User: A phenylalanine juts from a helix on this target, a tail assembly chaperone from unclassified Caudoviricetes, possibly one domain of it.

The target is: MRKIVLGKTPKNFKRQVEVTLPDGEKTKIEISFIYRTRTELAKFFSDINAEIEDSVTGKQIESMADLTSVELDADVETLMQIMDGWNLSVDFNEANVRQFCDELPEASLDIVNNYFLGSRVLRTGN

The starting minibinder is: MKKEEVEHDDGDTSALIRVEQVSENIFRAHLYNDGDADLELEFNKKKLEIKVRKSEGSKLSPEENYLFLRLMFRALIRFVLEYIFER

How does the binder sit?

Model: It lays a helix and a strand against a mostly helical surface. All structures and binding effects here are computed, not measured. Each step mutates the parent, the best binder so far.

User: Explain briefly how p.Arg74Glu/p.Arg78Glu changes binding.

Model: It erodes predicted binding. Both binder helix arginines lose their salt bridges to target Glu106, and Glu74 sits near target Glu71. This acidic patch probably repels added negative charge. The parent stays.

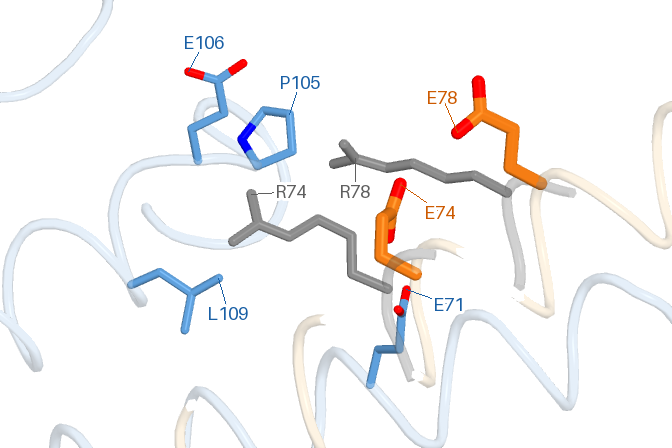
Old side chains are gray and new ones orange for p.Arg74Glu/p.Arg78Glu, with target Glu71, Glu106 and Leu109 in blue. Throughout, dashed lines are the polar contacts of just the one model drawn; the discussion ignores those that don't recur across predictions.

User: Could p.Tyr66Met/p.Leu69Tyr cost the binder some grip?

Model: Yes, the predicted grip loosens sharply, and the pair is dropped. In the parent's helix, Tyr66 nestles among target Phe45, Ile48, Ile52, Thr78 and Val112, while Leu69 touches target Glu53. The mutant has no reliable modelled placement, so its contacts cannot explain the loss.

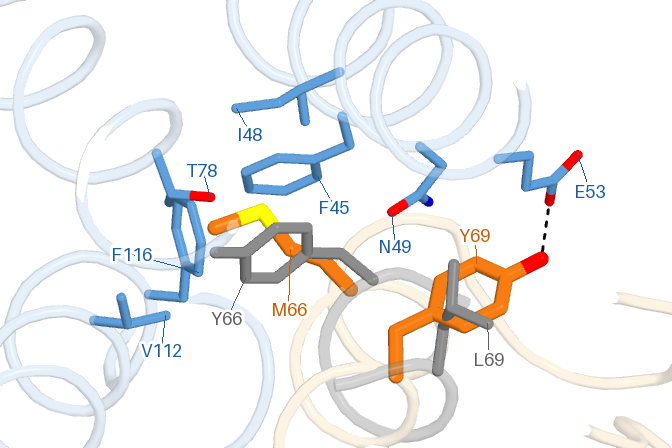
The mutations p.Tyr66Met/p.Leu69Tyr appear with target Phe45, Ile48 and Glu53.

User: In which direction does p.Glu63Asp/p.Tyr66Phe push binding?

Model: Downward, by prediction, so the parent stands. On the binder helix, the shorter Asp63 still touches target Phe45 and Phe116. Phe66 keeps most of the pocket but loses target Ile52 and the hydrogen bond to target Thr78. Either mutation could be responsible.

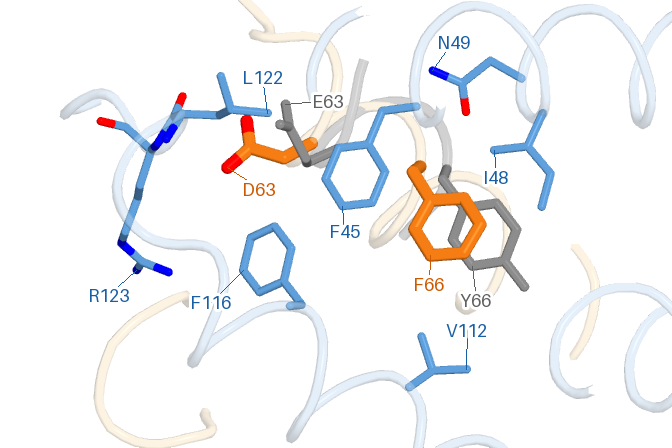
Target Phe45, Val112 and Phe116 accompany p.Glu63Asp/p.Tyr66Phe.

User: How does p.Asp36Lys/p.Leu48Lys change binding?

Model: It boosts predicted binding, and this becomes the parent. On the binder's edge strand, Lys48 keeps leucine's backbone pairing and packing with target Ile61 and adds a salt bridge to target Glu62. Lysine's greasy stem and charged tip plausibly suit that loop. Strand position 36 makes no lasting contact before or after, though its contribution cannot be excluded.

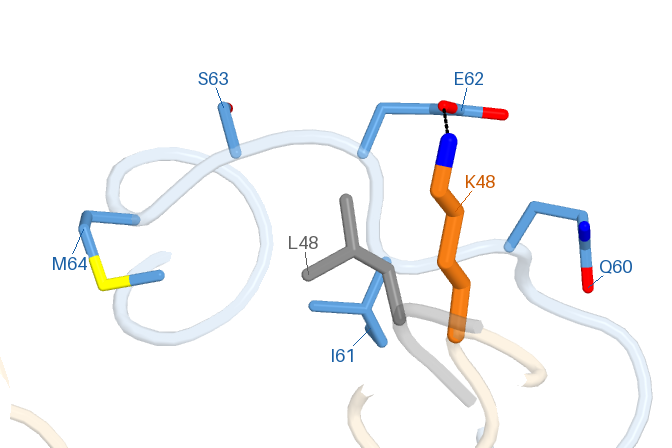
Here p.Leu48Lys appears beside target Ile61 and Glu62.

User: Could p.Val52Tyr/p.Glu63Asp loosen the grip?

Model: Yes, greatly in the prediction, and it is discarded. Binder strand residue 52 still touches target Glu53, and Asp63 keeps its contacts, but binder Lys54 loses its salt bridge to Glu53. Tyrosine may crowd the strand. Asp63 also now features in two losses, though never alone.

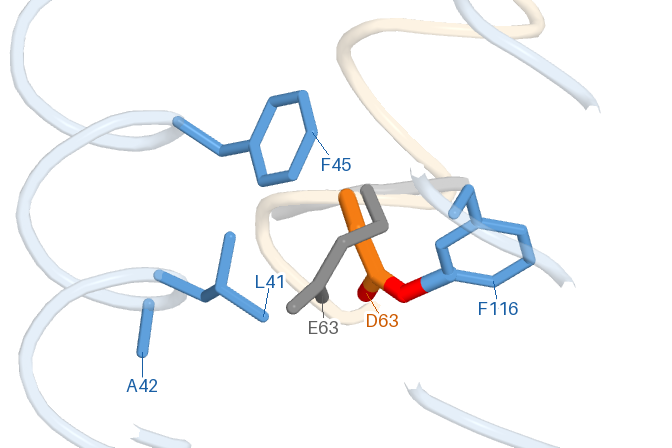
The view shows p.Glu63Asp with target Phe45 and Phe116.

User: Which way does p.Tyr66Phe/p.Phe73Ile push binding?

Model: Upward, as computed, making a new parent. Phe66 again gives up target Ile52 and the hydrogen bond to Thr78, retaining the other hydrophobic contacts. Further along the binder helix, Ile73 keeps target Val56 and trades Val70 for Glu71, while binder Ile50 picks up Val70. Binder Lys48 loses its salt bridge. Better packing may explain the gain, and the hydroxyl looks dispensable, casting further suspicion on Asp63 earlier.

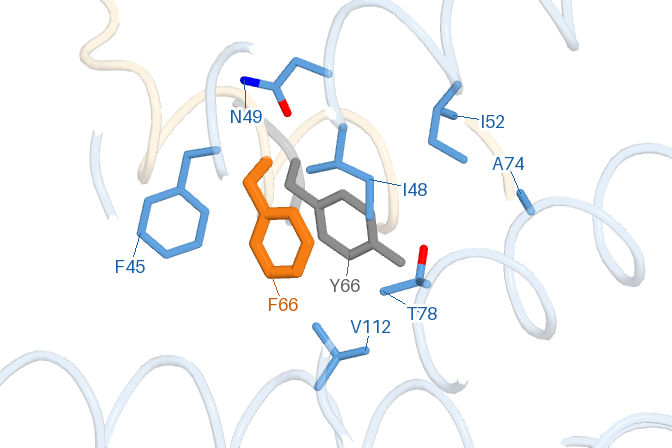
Target Phe45, Ile48, Thr78 and Val112 surround p.Tyr66Phe.

User: Explain what p.Arg74His/p.Ile77Val does to binding.

Model: It leaves predicted binding about as is, and the parent remains. Binder His74 replaces the salt bridge to target Glu106 with a hydrogen bond to target Glu71. Val77, a helical turn away, keeps target Leu67 but loses Val70 and Glu71. Smaller residues that avoid negative charge seem tolerable here.

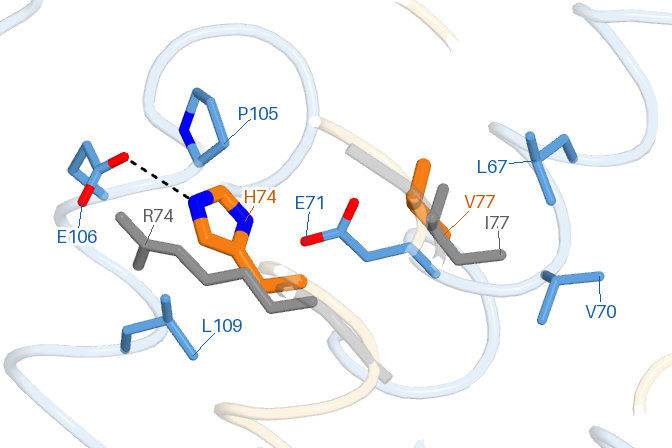
The pair p.Arg74His/p.Ile77Val is drawn with target Leu67, Glu71 and Glu106.

User: Could p.Leu69Tyr/p.Arg78His cost some grip?

Model: Yes, the modelled grip weakens severely, so neither is kept. Binder His78 hydrogen-bonds to target Glu71, but arginine's salt bridges to Glu71 and Glu106 vanish. Tyr69 touches target Ile52 and Glu53 as leucine does, while nearby binder Asn65 loses its hydrogen bond to Glu53. Lost charge pairing and a disturbed helix contact may both matter.

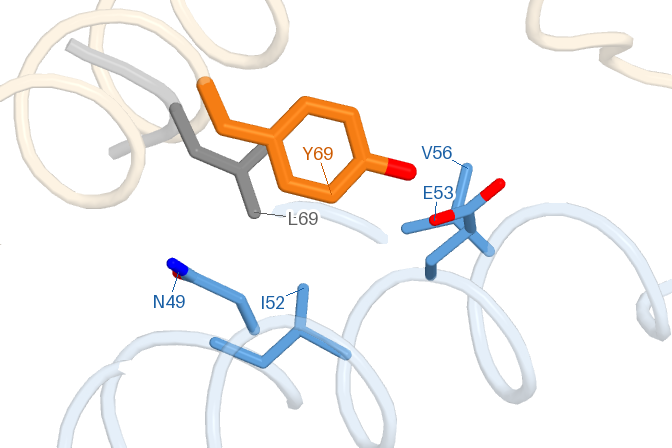
Target Asn49, Ile52 and Glu53 flank p.Leu69Tyr.

User: In which direction does p.Asp10Glu/p.Ile50Leu move binding?

Model: Downward in the model, leaving the parent in place. In a binder loop, Glu10 keeps the salt bridge to target Arg120 but loses target Leu117, and binder Asp12 lets go of Arg120. On the strand, Leu50 retains target Val56, Ile61 and Val70 and gains backbone hydrogen bonds. The loop's losses may outweigh those gains.

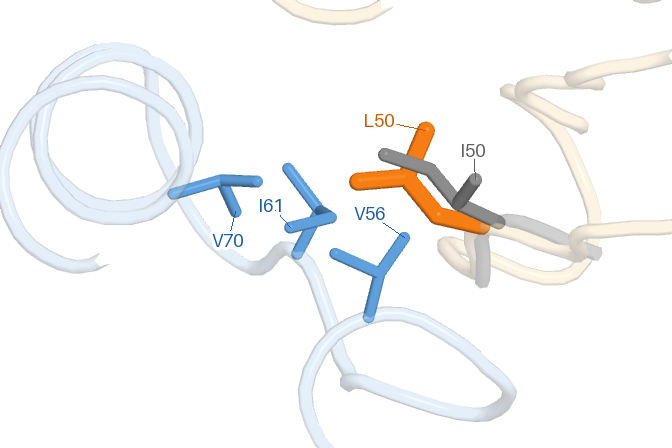
Here p.Ile50Leu is shown with target Val56, Ile61 and Val70.

User: How does p.His8Phe/p.Asp10Asn alter binding?

Model: It boosts computed binding and is carried forward. Binder Asn10 trades the salt bridge to target Arg120 for a hydrogen bond to target Asn113, keeping Leu117. Binder Asp12 and Thr13 gain contacts with target Leu117 and Phe116 respectively, and binder Glu63 pairs with Arg120. Strand residue 8 only grazes target Asn113 either way. A better-seated loop seems likely, though the mutations share the credit.

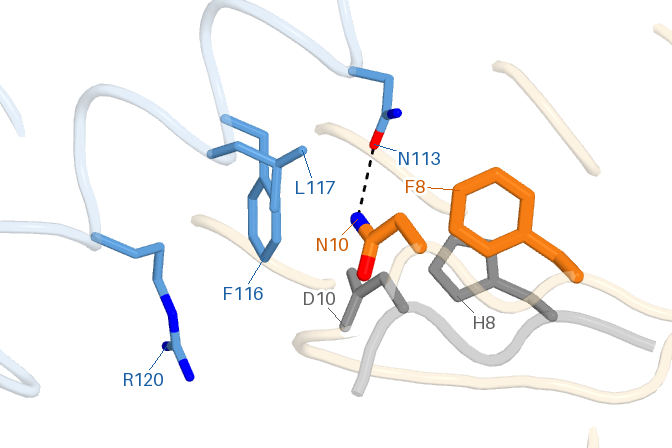
Target Asn113, Phe116, Leu117 and Arg120 appear with p.His8Phe/p.Asp10Asn.

User: Could p.Glu64Met/p.Ile77Trp weaken the hold?

Model: Yes, the predicted hold slackens, and the parent stays. On the binder helix, Met64 touches target Phe116 as glutamate does. Trp77 keeps target Val70 and Glu71 but swaps packing against target Leu67 for a hydrogen bond to its backbone. The large ring may fit this patch poorly.

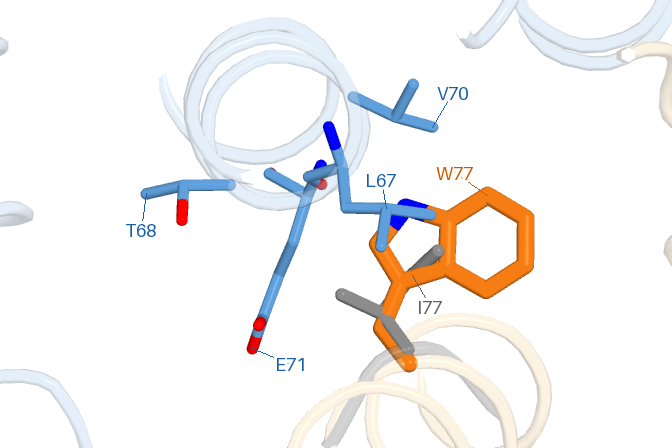
The close-up shows p.Ile77Trp with target Leu67, Val70 and Glu71.

User: Which way does p.Leu67Phe/p.Ile77Arg push binding?

Model: Steeply downward, by prediction, so it is set aside. Binder Phe67 keeps leucine's contacts with target Asn113 and Phe116. Arg77 loses target Val70 and forms a salt bridge to target Glu71, while binder Arg78 loses its own bridge there. The arginines may compete, with a charge occupying a spot suited to hydrocarbon.

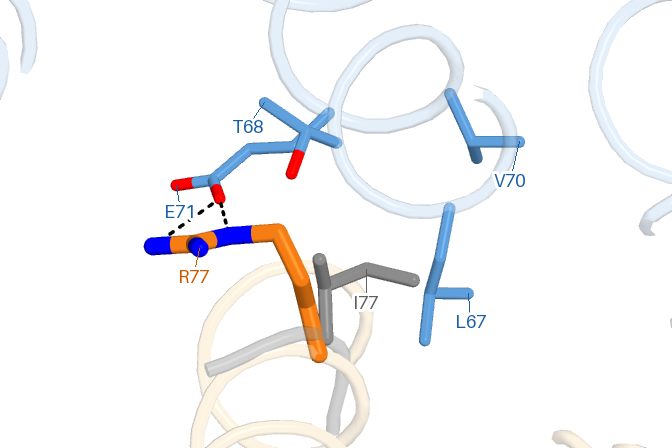
Target Leu67, Thr68, Val70 and Glu71 border p.Ile77Arg.

User: Explain how p.Phe43Gln/p.Arg70Ser affects binding.

Model: It badly erodes predicted binding and is rejected. Binder strand residue Phe43 covers target Ile61 and Leu67, whereas glutamine only brushes Ile61. In the helix, Ser70 loses arginine's packing and hydrogen bond with target Thr78. Binder Lys48's backbone pairing also goes. Both replacements probably leave target surface uncovered.

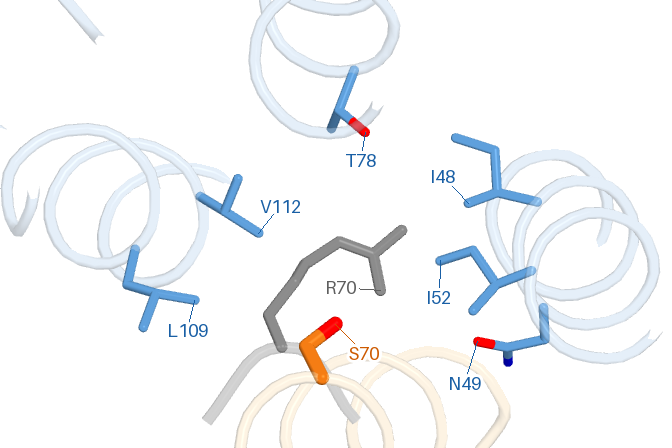
Here p.Arg70Ser is drawn with target Ile52, Thr78 and Val112.

User: Could p.Pro62Ile/p.Phe66Val cost the binder grip?

Model: Yes, a great deal in the model, so the parent holds. Binder Val66 keeps target Phe45 and Ile48 but loses Thr78, Val112 and Tyr115. Ile62 touches target Phe45, and both positions lose backbone hydrogen bonds to target Asn49. Valine probably underfills the pocket, and removing proline may unsettle the helix's start.

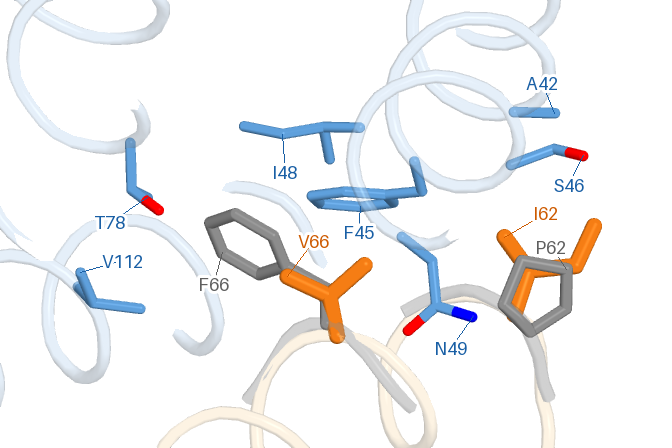
Target Phe45, Ile48, Asn49 and Val112 frame p.Pro62Ile/p.Phe66Val.

User: In which direction does p.Leu69Phe/p.Arg70Leu push binding?

Model: Nowhere; predicted binding stays about put, as does the parent. Binder Phe69 keeps target Ile52 and Glu53, so ring size alone seems not to explain the losses with tyrosine. Leu70 forfeits the hydrogen bond to target Thr78 but lies against Ala74, Thr78 and Val112, suggesting that packing can replace that bond.

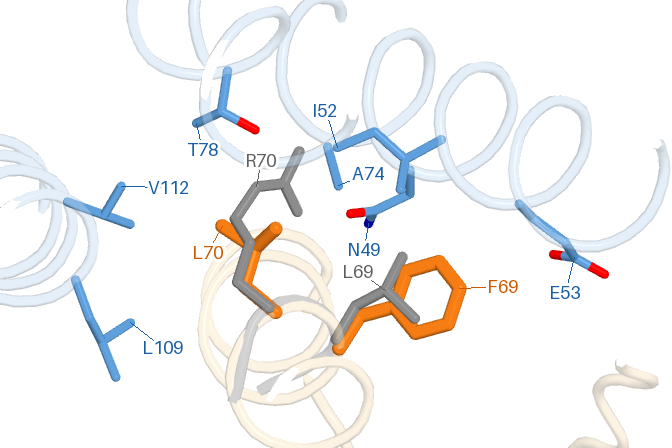
The mutations p.Leu69Phe/p.Arg70Leu appear with target Ile52, Glu53, Ala74 and Thr78.

User: How does p.Asn10His/p.Glu49Asp change binding?

Model: It erodes predicted binding and is not kept. Binder His10 touches target Phe116 but loses Asn113 and Leu117, and binder Asp12 and Thr13 shed contacts too. Strand residue 49 only skims target Lys59 and Ile61 in either form, so a displaced loop is the likelier cause.

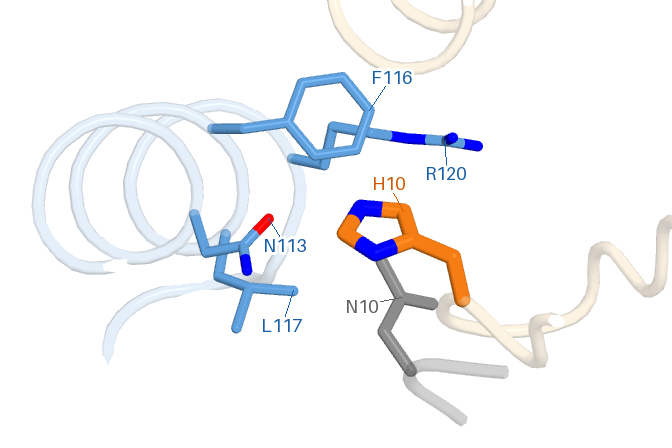
With the old binder overlaid on the new pose, p.Asn10His appears beside target Asn113, Phe116 and Leu117.

User: Which design comes out best?

Model: The one carrying p.His8Phe/p.Asp10Asn/p.Asp36Lys/p.Leu48Lys/p.Tyr66Phe/p.Phe73Ile. It is predicted to bind far better than the start, with a confidently modelled interface.

Its sequence is: MKKEEVEFDNGDTSALIRVEQVSENIFRAHLYNDGKADLELEFNKKKKEIKVRKSEGSKLSPEENFLFLRLMIRALIRFVLEYIFER

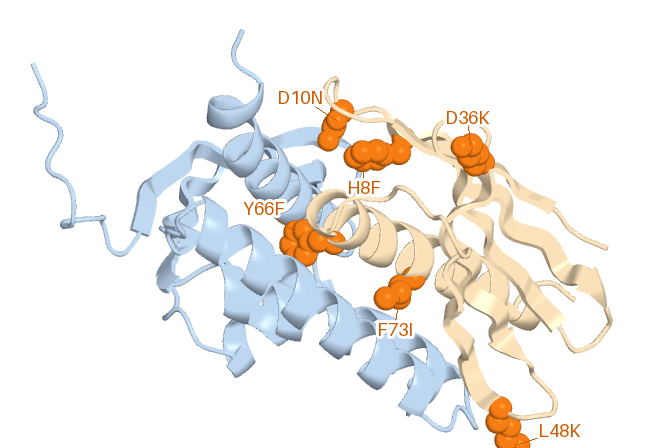
The final complex shows the target in pale blue, the binder in pale orange and the changed side chains as orange spheres.

User: What does this target want from a binder?

Model: The predictions favor an aromatic ring at binder position 66, filling the pocket around target Phe45, Ile48 and Val112. They favor hydrophobic cover for target Val56, Ile61, Leu67 and Val70 from binder Phe43, Ile50, Ile73 and a compact residue at 77, with Lys48 pairing its backbone to Ile61. Binder position 70 accepts arginine or leucine.

Target Glu71 and Glu106 suit arginine at binder 78 and arginine or histidine at 74. Binder Asn10, Asp12 and Glu63 suit the stretch from target Asn113 to Arg120.

Since all mutations come in pairs, individual blame remains an inference. The predictions disfavor acids at binder 74 and 78, small residues at 66 and 70, glutamine at 43, tryptophan or arginine at 77, tyrosine at 52 or 69, aspartate at 63, and glutamate or histidine at 10.